# Fitting a nanobody to a helical face of a DUF3502 protein

How does a binder grip a surface where charged and oily groups lie side by side? The site on this DUF3502 domain-containing protein from Lachnospiraceae is mostly helical, with lysines and acidic residues scattered among methionine, isoleucine and tyrosine. Covering nonpolar groups is generally favorable, but stripping water from a charge is costly unless a partner replaces it.

The target sequence, which may be a single domain of the protein: MINMPPPVDTLVPGLAFEGEDAKIVTEGTLTIGGYVSQAQVQFIDGNLDIEKDWDAYIQKLKDMGVEEYIAAYQRGYDAYMAAAEAAGN

The starting binder, a 118-residue nanobody: EVQLQASGGGLVQPGGSLRLSCAASGISFDDAIVSWYRQAPGKQREVVATINTIGITRYQDSVEGRFTISRDMAKNTVYLQMNSLKPEDTAVYFCNADSVIRIGEEYWGQGTQVTVSS

Computed backbone of the complex, before any changes:
């Protein structure tokens, strides 16, 4: 599993997302997270085969916006860390 | 039963506009990646525009700037606004819904013919 979104329960406390990033993170956590959980079960059960199905699985994650999801999270984290640095933490 | 109904095709002159509609029942477009495909005579079906569940849109290079995909969640309908139409846009257009909550569930609408000719 190379390109996994973070689970919702790994959010850094105090992270805030604004505008479009808030929508991407909220909707992406639900839809991408749910899809990943389902796909993991199917790879374990053998209903998906890593050698045959991996490329399609990765492409589906990209189509769902996983790259935009990761970028939105990174922007929120960078802003949080910049604010913490300015306050001397 | 999932049904996709594509409509809005027709005959237009070069430079004209059309708006295609894809209305769904049995599936919510909140839960699917929705795409418009087209197939010209003698060619393979190709993706033209996609909108995902978050609202991120993607376009084939040849239509970017001329076509706009959008959705109306209250009507469970996805649109393709097609401006500055060219003869090479002539094709049968199909809508496709690819479920993100049920892996492997993909649905196709009936095609609607778009003809661009002077």
């Amino acid at each position: 599993m190379i390109n996994m979104p973070p689970p919702v329960d790994t959010l850094v406390p105090g992270l805030a997302f604004e505008g479009e990033d808030a929508k991407i993170v909220t909707e992406g956590t639900l839809t991408i997270g749910g899809y990943v959980s389902q796909a993991q079960v199917q790879f374990i059960d053998g209903n998906l085969d890593i050698e045959k199905d991996w490329d399609a699985y990765i492409q589906k994650l990209k189509d769902m916006g996983v790259e935009e999801y990761i970028a939105a999270y990174q922007r929120g984290y960078d802003a949080y860390m910049a604010a913490a640095e300015a306050a001397g933490n | 039963e999932v049904q996709l109904q594509a409509s809005g095709g027709g005959l237009v002159q070069p430079g004209g506009s059309l708006r295609l509609s894809c209305a769904a029942s049995g599936i919510s477009f909140d839960d699917a990646i929705v795409s418009w495909y087209r197939q010209a005579p003698g060619k393979q079906r190709e993706v033209v525009a996609t909108i995902n569940t978050i609202g991120i849109t993607r376009y084939q290079d040849s239509v970017e700037g001329r076509f706009t995909i959008s959705r109306d969640m209250a009507k469970n309908t996805v649109y393709l606004q097609m401006n500055s139409l060219k003869p090479e846009d002539t094709a049968v257009y199909f809508c496709n819904a690819d479920s993100v909550i049920r892996i492997g569930e993909e649905y196709w609408g009936q095609g609607t013919q778009v003809t661009v000719s002077s």

All structures and outcomes here are computed, with the interface judged in a model and never measured. Numbering runs sequentially along each chain and follows no antibody scheme. Each step mutates the best design so far and is compared with it.

## CDR3 and CDR1 around the target's Lys60 and Met64

The predicted outcome of p.Asp98Lys is a large loss of binding. The binder's Asp98, in CDR3, forms a salt bridge with the target's Lys60, and with lysine in its place the complex can no longer be modelled reliably. The likely cause is that an attraction becomes a repulsion between positive charges. Asp98 stays.

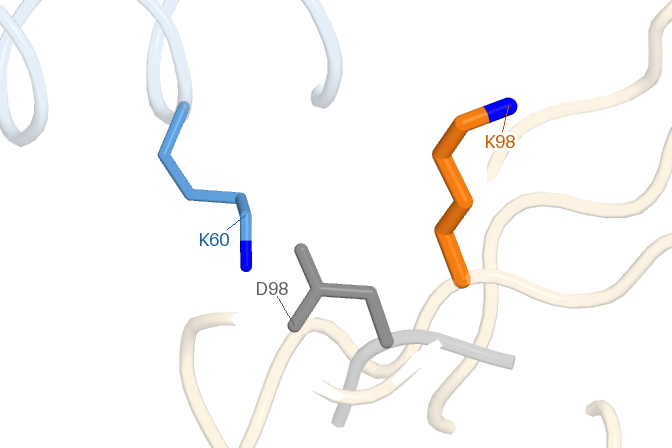
The site of p.Asp98Lys with the target's Lys60, showing the old side chain in gray, the new one in orange and the target in blue. The close-ups each come from a single predicted structure, whose polar contacts are dashed; the text follows the consensus of the predictions, so the two can differ.

With p.Val100Glu applied, predicted binding is enhanced, and the mutation is carried forward. Both valine and glutamate at this CDR3 position rest against the target's Met64, so the contacts do not explain the gain. Perhaps the added negative charge suits the neighborhood of the target's Lys60, although no salt bridge appears.

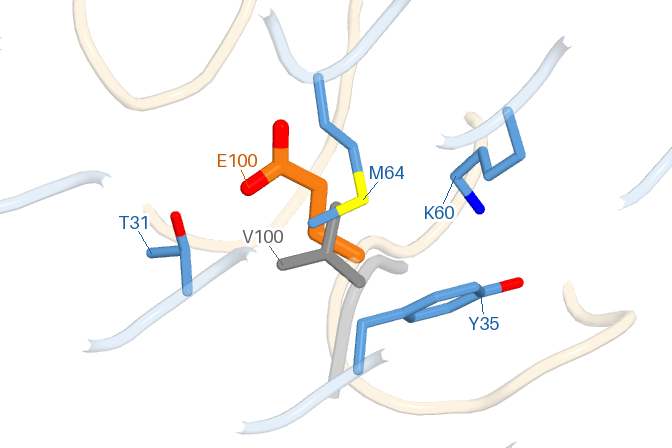
A close-up of p.Val100Glu with the target's Thr31, Tyr35, Lys60 and Met64.

Relative to the best design so far, p.Ser99Gly greatly weakens the modelled association and is dropped. The backbone hydrogen bond from this CDR3 position to the target's Lys60 survives. Elsewhere, the binder's Ile54 loses its backbone bond to the target's Lys23, and its Ile103 stops packing against the target's Gln38. Removing the serine side chain may change how the loop sits, and with it the whole binder.

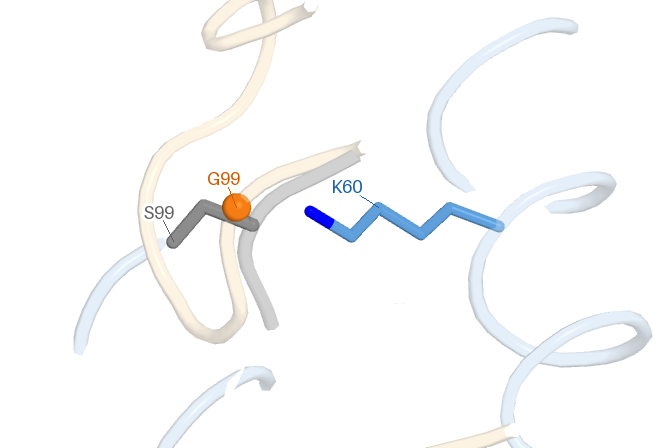
The mutation p.Ser99Gly beside the target's Lys60.

Honestly, the p.Ile33Val mutant looks like a wash in the prediction. Ile33, in CDR1, touches the target's Lys60, Asp63 and Met64, while the shorter valine reaches only Asp63. A new salt bridge between the binder's Arg58 and the target's Glu67 may offset that loss. Isoleucine is retained.

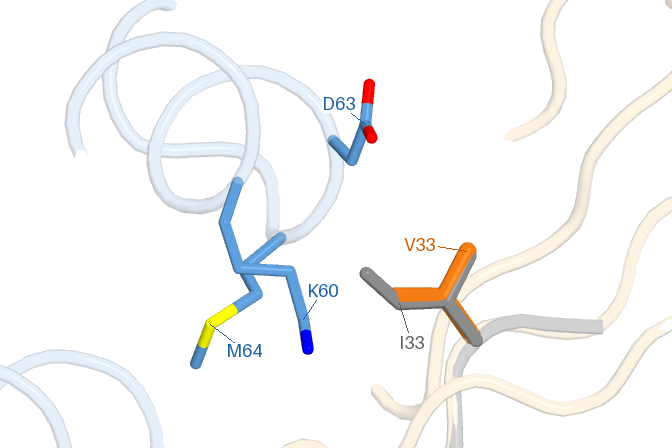
The position of p.Ile33Val among the target's Lys60, Asp63 and Met64.

## CDR2 against the target's helices

The p.Ile54Leu mutant is predicted to bind more avidly than the best design so far, and takes its place. The backbone at this CDR2 position still bonds to the target's Lys23, while side-chain packing shifts from Ile24 and Glu27 to Glu27 and Gly28. Glycine leaves a shallow hollow on a helix, and leucine, which branches farther from the backbone than isoleucine, may fill it better.

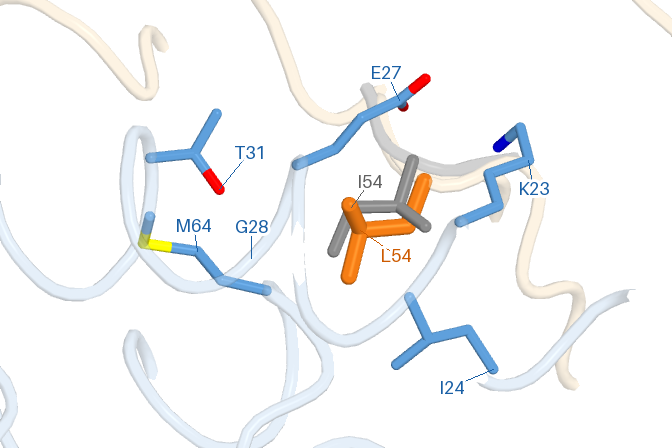
A view of p.Ile54Leu with the target's Lys23, Ile24, Glu27, Gly28, Thr31 and Met64.

Adding p.Asn52Ile to the binder should make binding much weaker, according to the model. Asn52, also in CDR2, hydrogen-bonds to the backbone of the target's Asp63 and Met64. Isoleucine still lies against Met64 but cannot make those bonds, probably leaving polar backbone groups covered and unpaired. The binder's Leu54 also loses the target's Lys23 and Gly28, and its Arg58 loses a salt bridge to Asp63. New contacts with the target's Gly65 and Asp63 backbone evidently do not compensate, so Asn52 remains.

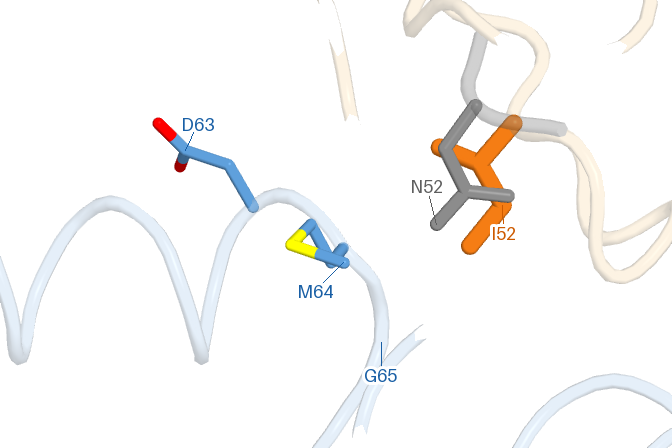
The site of p.Asn52Ile with the target's Asp63, Met64 and Gly65.

## CDR3 positions 99 and 100

The computed outcome of p.Ser99Leu is a steep loss of binding, and serine is kept. The backbone bond to the target's Lys60 persists and no other contact changes, so the contacts offer no explanation. The side chain may matter mainly within the binder's own loop.

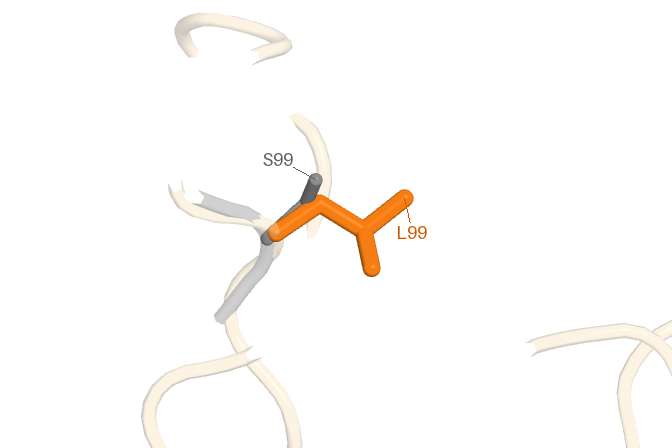
A close-up of p.Ser99Leu, with no target residue near enough to be drawn.

With p.Ser99Glu applied, predicted binding is sharply reduced, and the mutation is discarded. The backbone bond to Lys60 again holds, but the surroundings rearrange. The binder's Ile33 leaves the target's Lys60, its Asn52 stops packing on Met64, and its Arg58 trades Asp63 for Glu67. The binder's Glu100 gains contact with the target's Thr31 and a backbone bond to Lys60. Since glycine, leucine and glutamate all fare badly, serine's small, polar side chain may be what keeps CDR3 in shape.

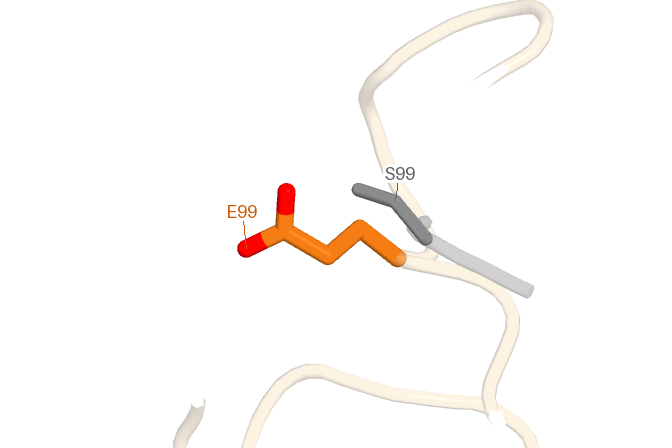
A close-up of p.Ser99Glu, where no target residue lies within drawing range.

Relative to the best design so far, p.Glu100Arg severely weakens the predicted association. Glutamate lies against the target's Met64, whereas the arginine variant has no trustworthy placement on the target. The order of glutamate, then valine, then arginine is consistent with a preference for negative charge near the target's Lys60, though arginine's bulk could also contribute. Glu100 stays.

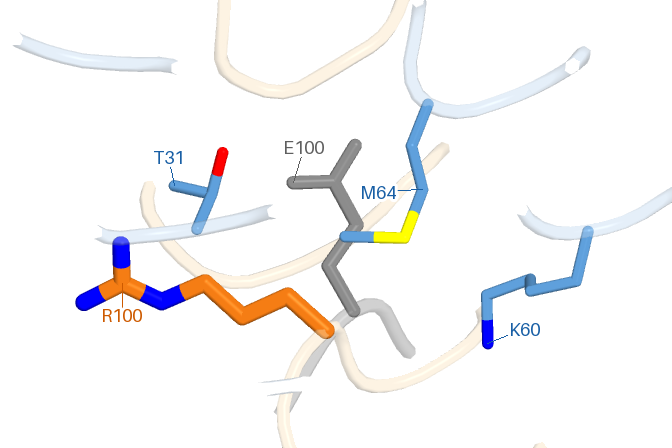
The mutation p.Glu100Arg with the target's Thr31, Lys60 and Met64.

## CDR1 and the loops on either side

Honestly, p.Ile33Val, now tried with Leu54 present, looks like a wash again in the model. Valine touches the target's Asp63 and Met64 and gives up only Lys60. That contact seems to contribute little, but with no gain the binder keeps Ile33.

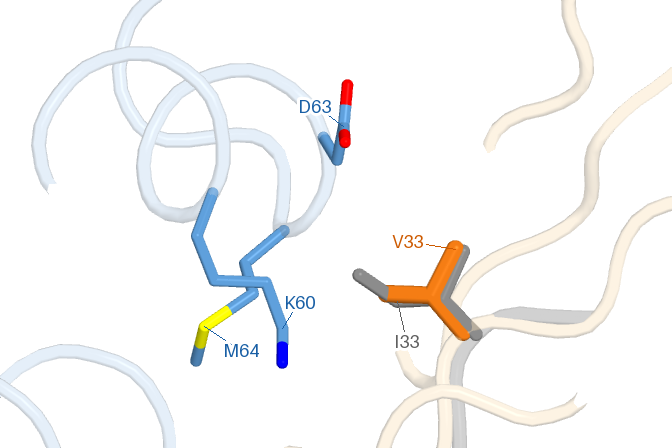
The mutation p.Ile33Val in the Leu54 design, with the target's Lys60, Asp63 and Met64.

The p.Asn52Ile/p.Ile56Val/p.Arg58Gln/p.Ile103Val mutant is expected to bind far less avidly than the best design so far, and is set aside. No dependable complex emerges. Beforehand, the binder's Ile56 touches the target's Glu68, its Arg58 forms salt bridges with Asp63 and Glu68, and its Ile103 nestles against Tyr35, Gln38, Ala39 and Leu48. The p.Asn52Ile mutation is damaging alone and could be enough here, so little can be concluded about the others.

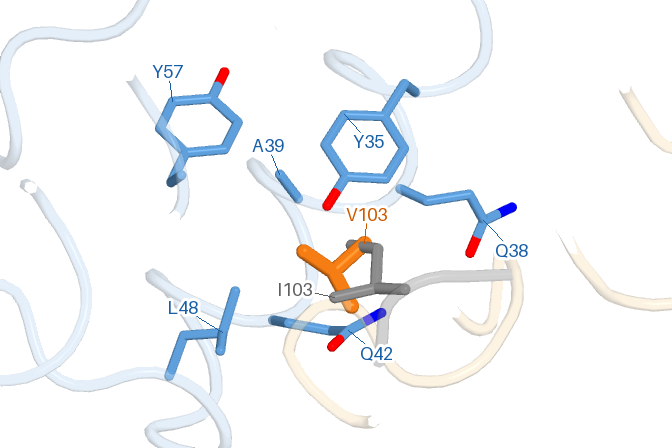
The p.Ile103Val part of this step, with the target's Tyr35, Gln38, Ala39, Gln42, Leu48 and Tyr57.

Adding p.Ile33Phe should make no real difference to predicted binding, and it is not adopted. Of isoleucine's partners on the target, the ring keeps only Asp63, and the binder's Arg58 loses its salt bridge to that residue. Position 33 appears to tolerate nonpolar side chains of quite different sizes.

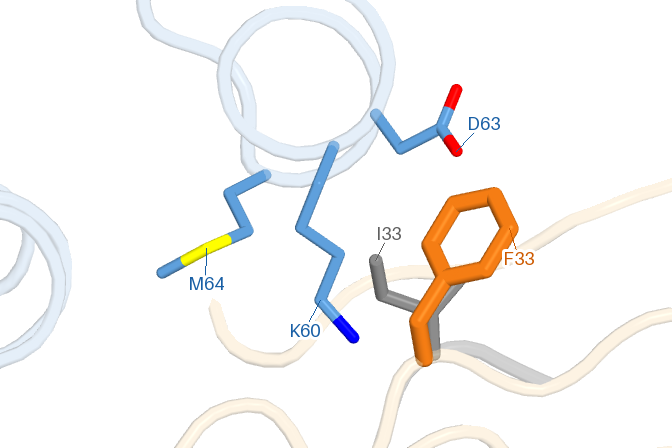
A view of p.Ile33Phe with the target's Lys60, Asp63 and Met64.

The predicted outcome of p.Ile33Tyr is a loss of binding, so isoleucine stays. Like phenylalanine, tyrosine touches only the target's Asp63, and this contact cannot explain why they differ. The added hydroxyl, which makes no hydrogen bond to the target, may be awkward to accommodate.

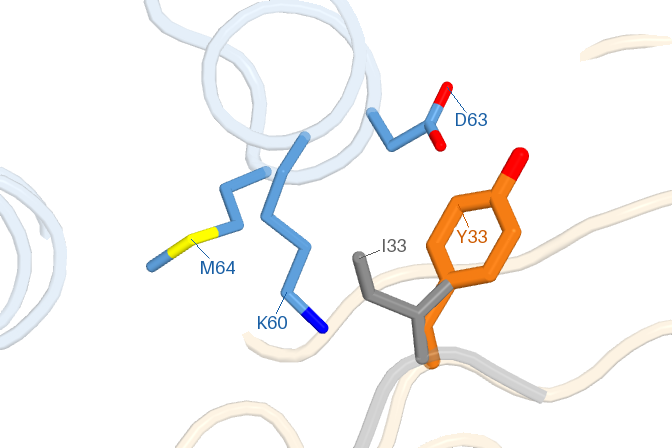
A view of p.Ile33Tyr with the target's Lys60, Asp63 and Met64.

## The flanks at the target's Glu68 and Gln38

With p.Ile33Leu/p.Arg58Tyr/p.Ile101Val/p.Arg102Gln applied, modelled binding is enhanced, and all four mutations are carried forward. In CDR2, Tyr58 preserves arginine's hydrogen bond to the target's Lys62 backbone. It replaces the salt bridges to Asp63 and Glu68 with packing against both and a hydrogen bond to Glu68.

In CDR3, Gln102 hydrogen-bonds to the target's Gln38, which arginine only grazes, and Val101 maintains its backbone bond to that same residue. In CDR1, Leu33 touches the target's Lys60 and Asp63 but no longer Met64. The new hydrogen bonds are plausible contributors, but no mutation can be credited individually.

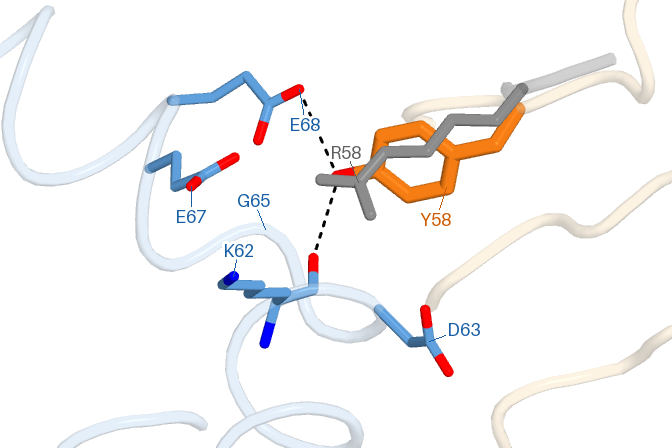
The p.Arg58Tyr part of this step, with the target's Lys62, Asp63, Gly65, Glu67 and Glu68.

Relative to the best design so far, p.Leu54Met/p.Tyr58Lys/p.Gln102Trp/p.Ile103Val weakens the computed association, and none is kept. Met54 contacts the target's Ile24 and Ile32, abandoning Glu27, Gly28 and the backbone bond to Lys23. Lys58 keeps the bond to Lys62 and forms a salt bridge with Glu68, but lacks tyrosine's packing. Trp102 merely brushes the target's Tyr35 and Gln38, without a hydrogen bond, and Val103 exchanges Leu48 for Gln42. Any of these changes could contribute to the loss.

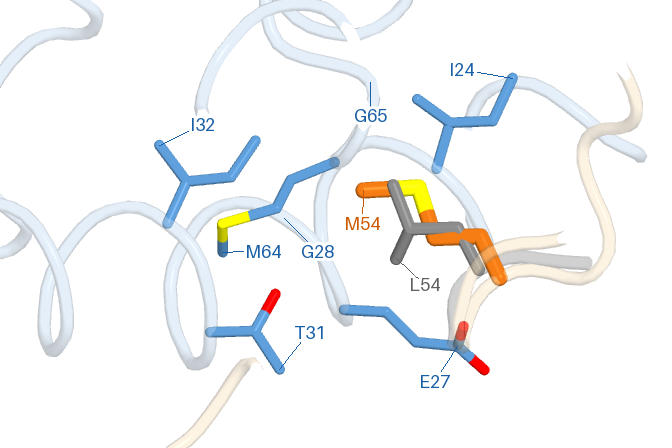
The p.Leu54Met part of this step, with the target's Ile24, Glu27, Gly28, Thr31, Ile32, Met64 and Gly65.

Honestly, the p.Ile103Tyr mutant looks like a long step backward in the prediction, and Ile103 remains. Tyrosine keeps the backbone bond to the target's Gln38 and still touches Tyr35 and Leu48, but it trades packing on Gln38 and Ala39 for Gln42. The binder's Gln102 also loses its hydrogen bond to Gln38. The ring is probably too large for the recess that isoleucine occupies.

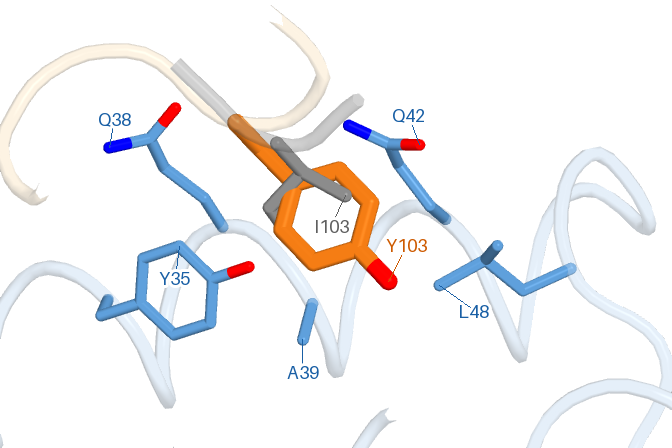
The site of p.Ile103Tyr with the target's Tyr35, Gln38, Ala39, Gln42 and Leu48.

## The whole interface

The best design overall carries p.Ile33Leu/p.Ile54Leu/p.Arg58Tyr/p.Val100Glu/p.Ile101Val/p.Arg102Gln. It is predicted to bind far better than the starting nanobody, and its interface is modelled with confidence.

Its sequence: EVQLQASGGGLVQPGGSLRLSCAASGISFDDALVSWYRQAPGKQREVVATINTLGITYYQDSVEGRFTISRDMAKNTVYLQMNSLKPEDTAVYFCNADSEVQIGEEYWGQGTQVTVSS

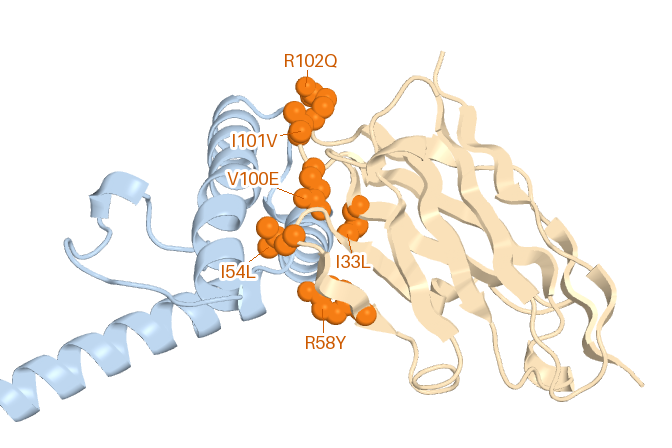
The final complex, with the target in pale blue, the binder in pale orange and the side chains that differ from the start as orange spheres.

The predictions favor a CDR3 with aspartate at 98 to pair with the target's Lys60, serine at 99, glutamate at 100, and a compact aliphatic side chain such as isoleucine at 103. In CDR2 they favor asparagine at 52 to bond with the target's Asp63 and Met64 backbone, and leucine at 54 over Glu27 and Gly28. The binder's Tyr58, Val101 and Gln102 suit the flanks, though they are supported only as a group with Leu33. Position 33 accepts a range of nonpolar side chains.

The changes to avoid, by these predictions, are positive charge at binder positions 98 or 100, replacing Ser99, exchanging Asn52 for a side chain unable to hydrogen-bond, and tyrosine at 33 or 103.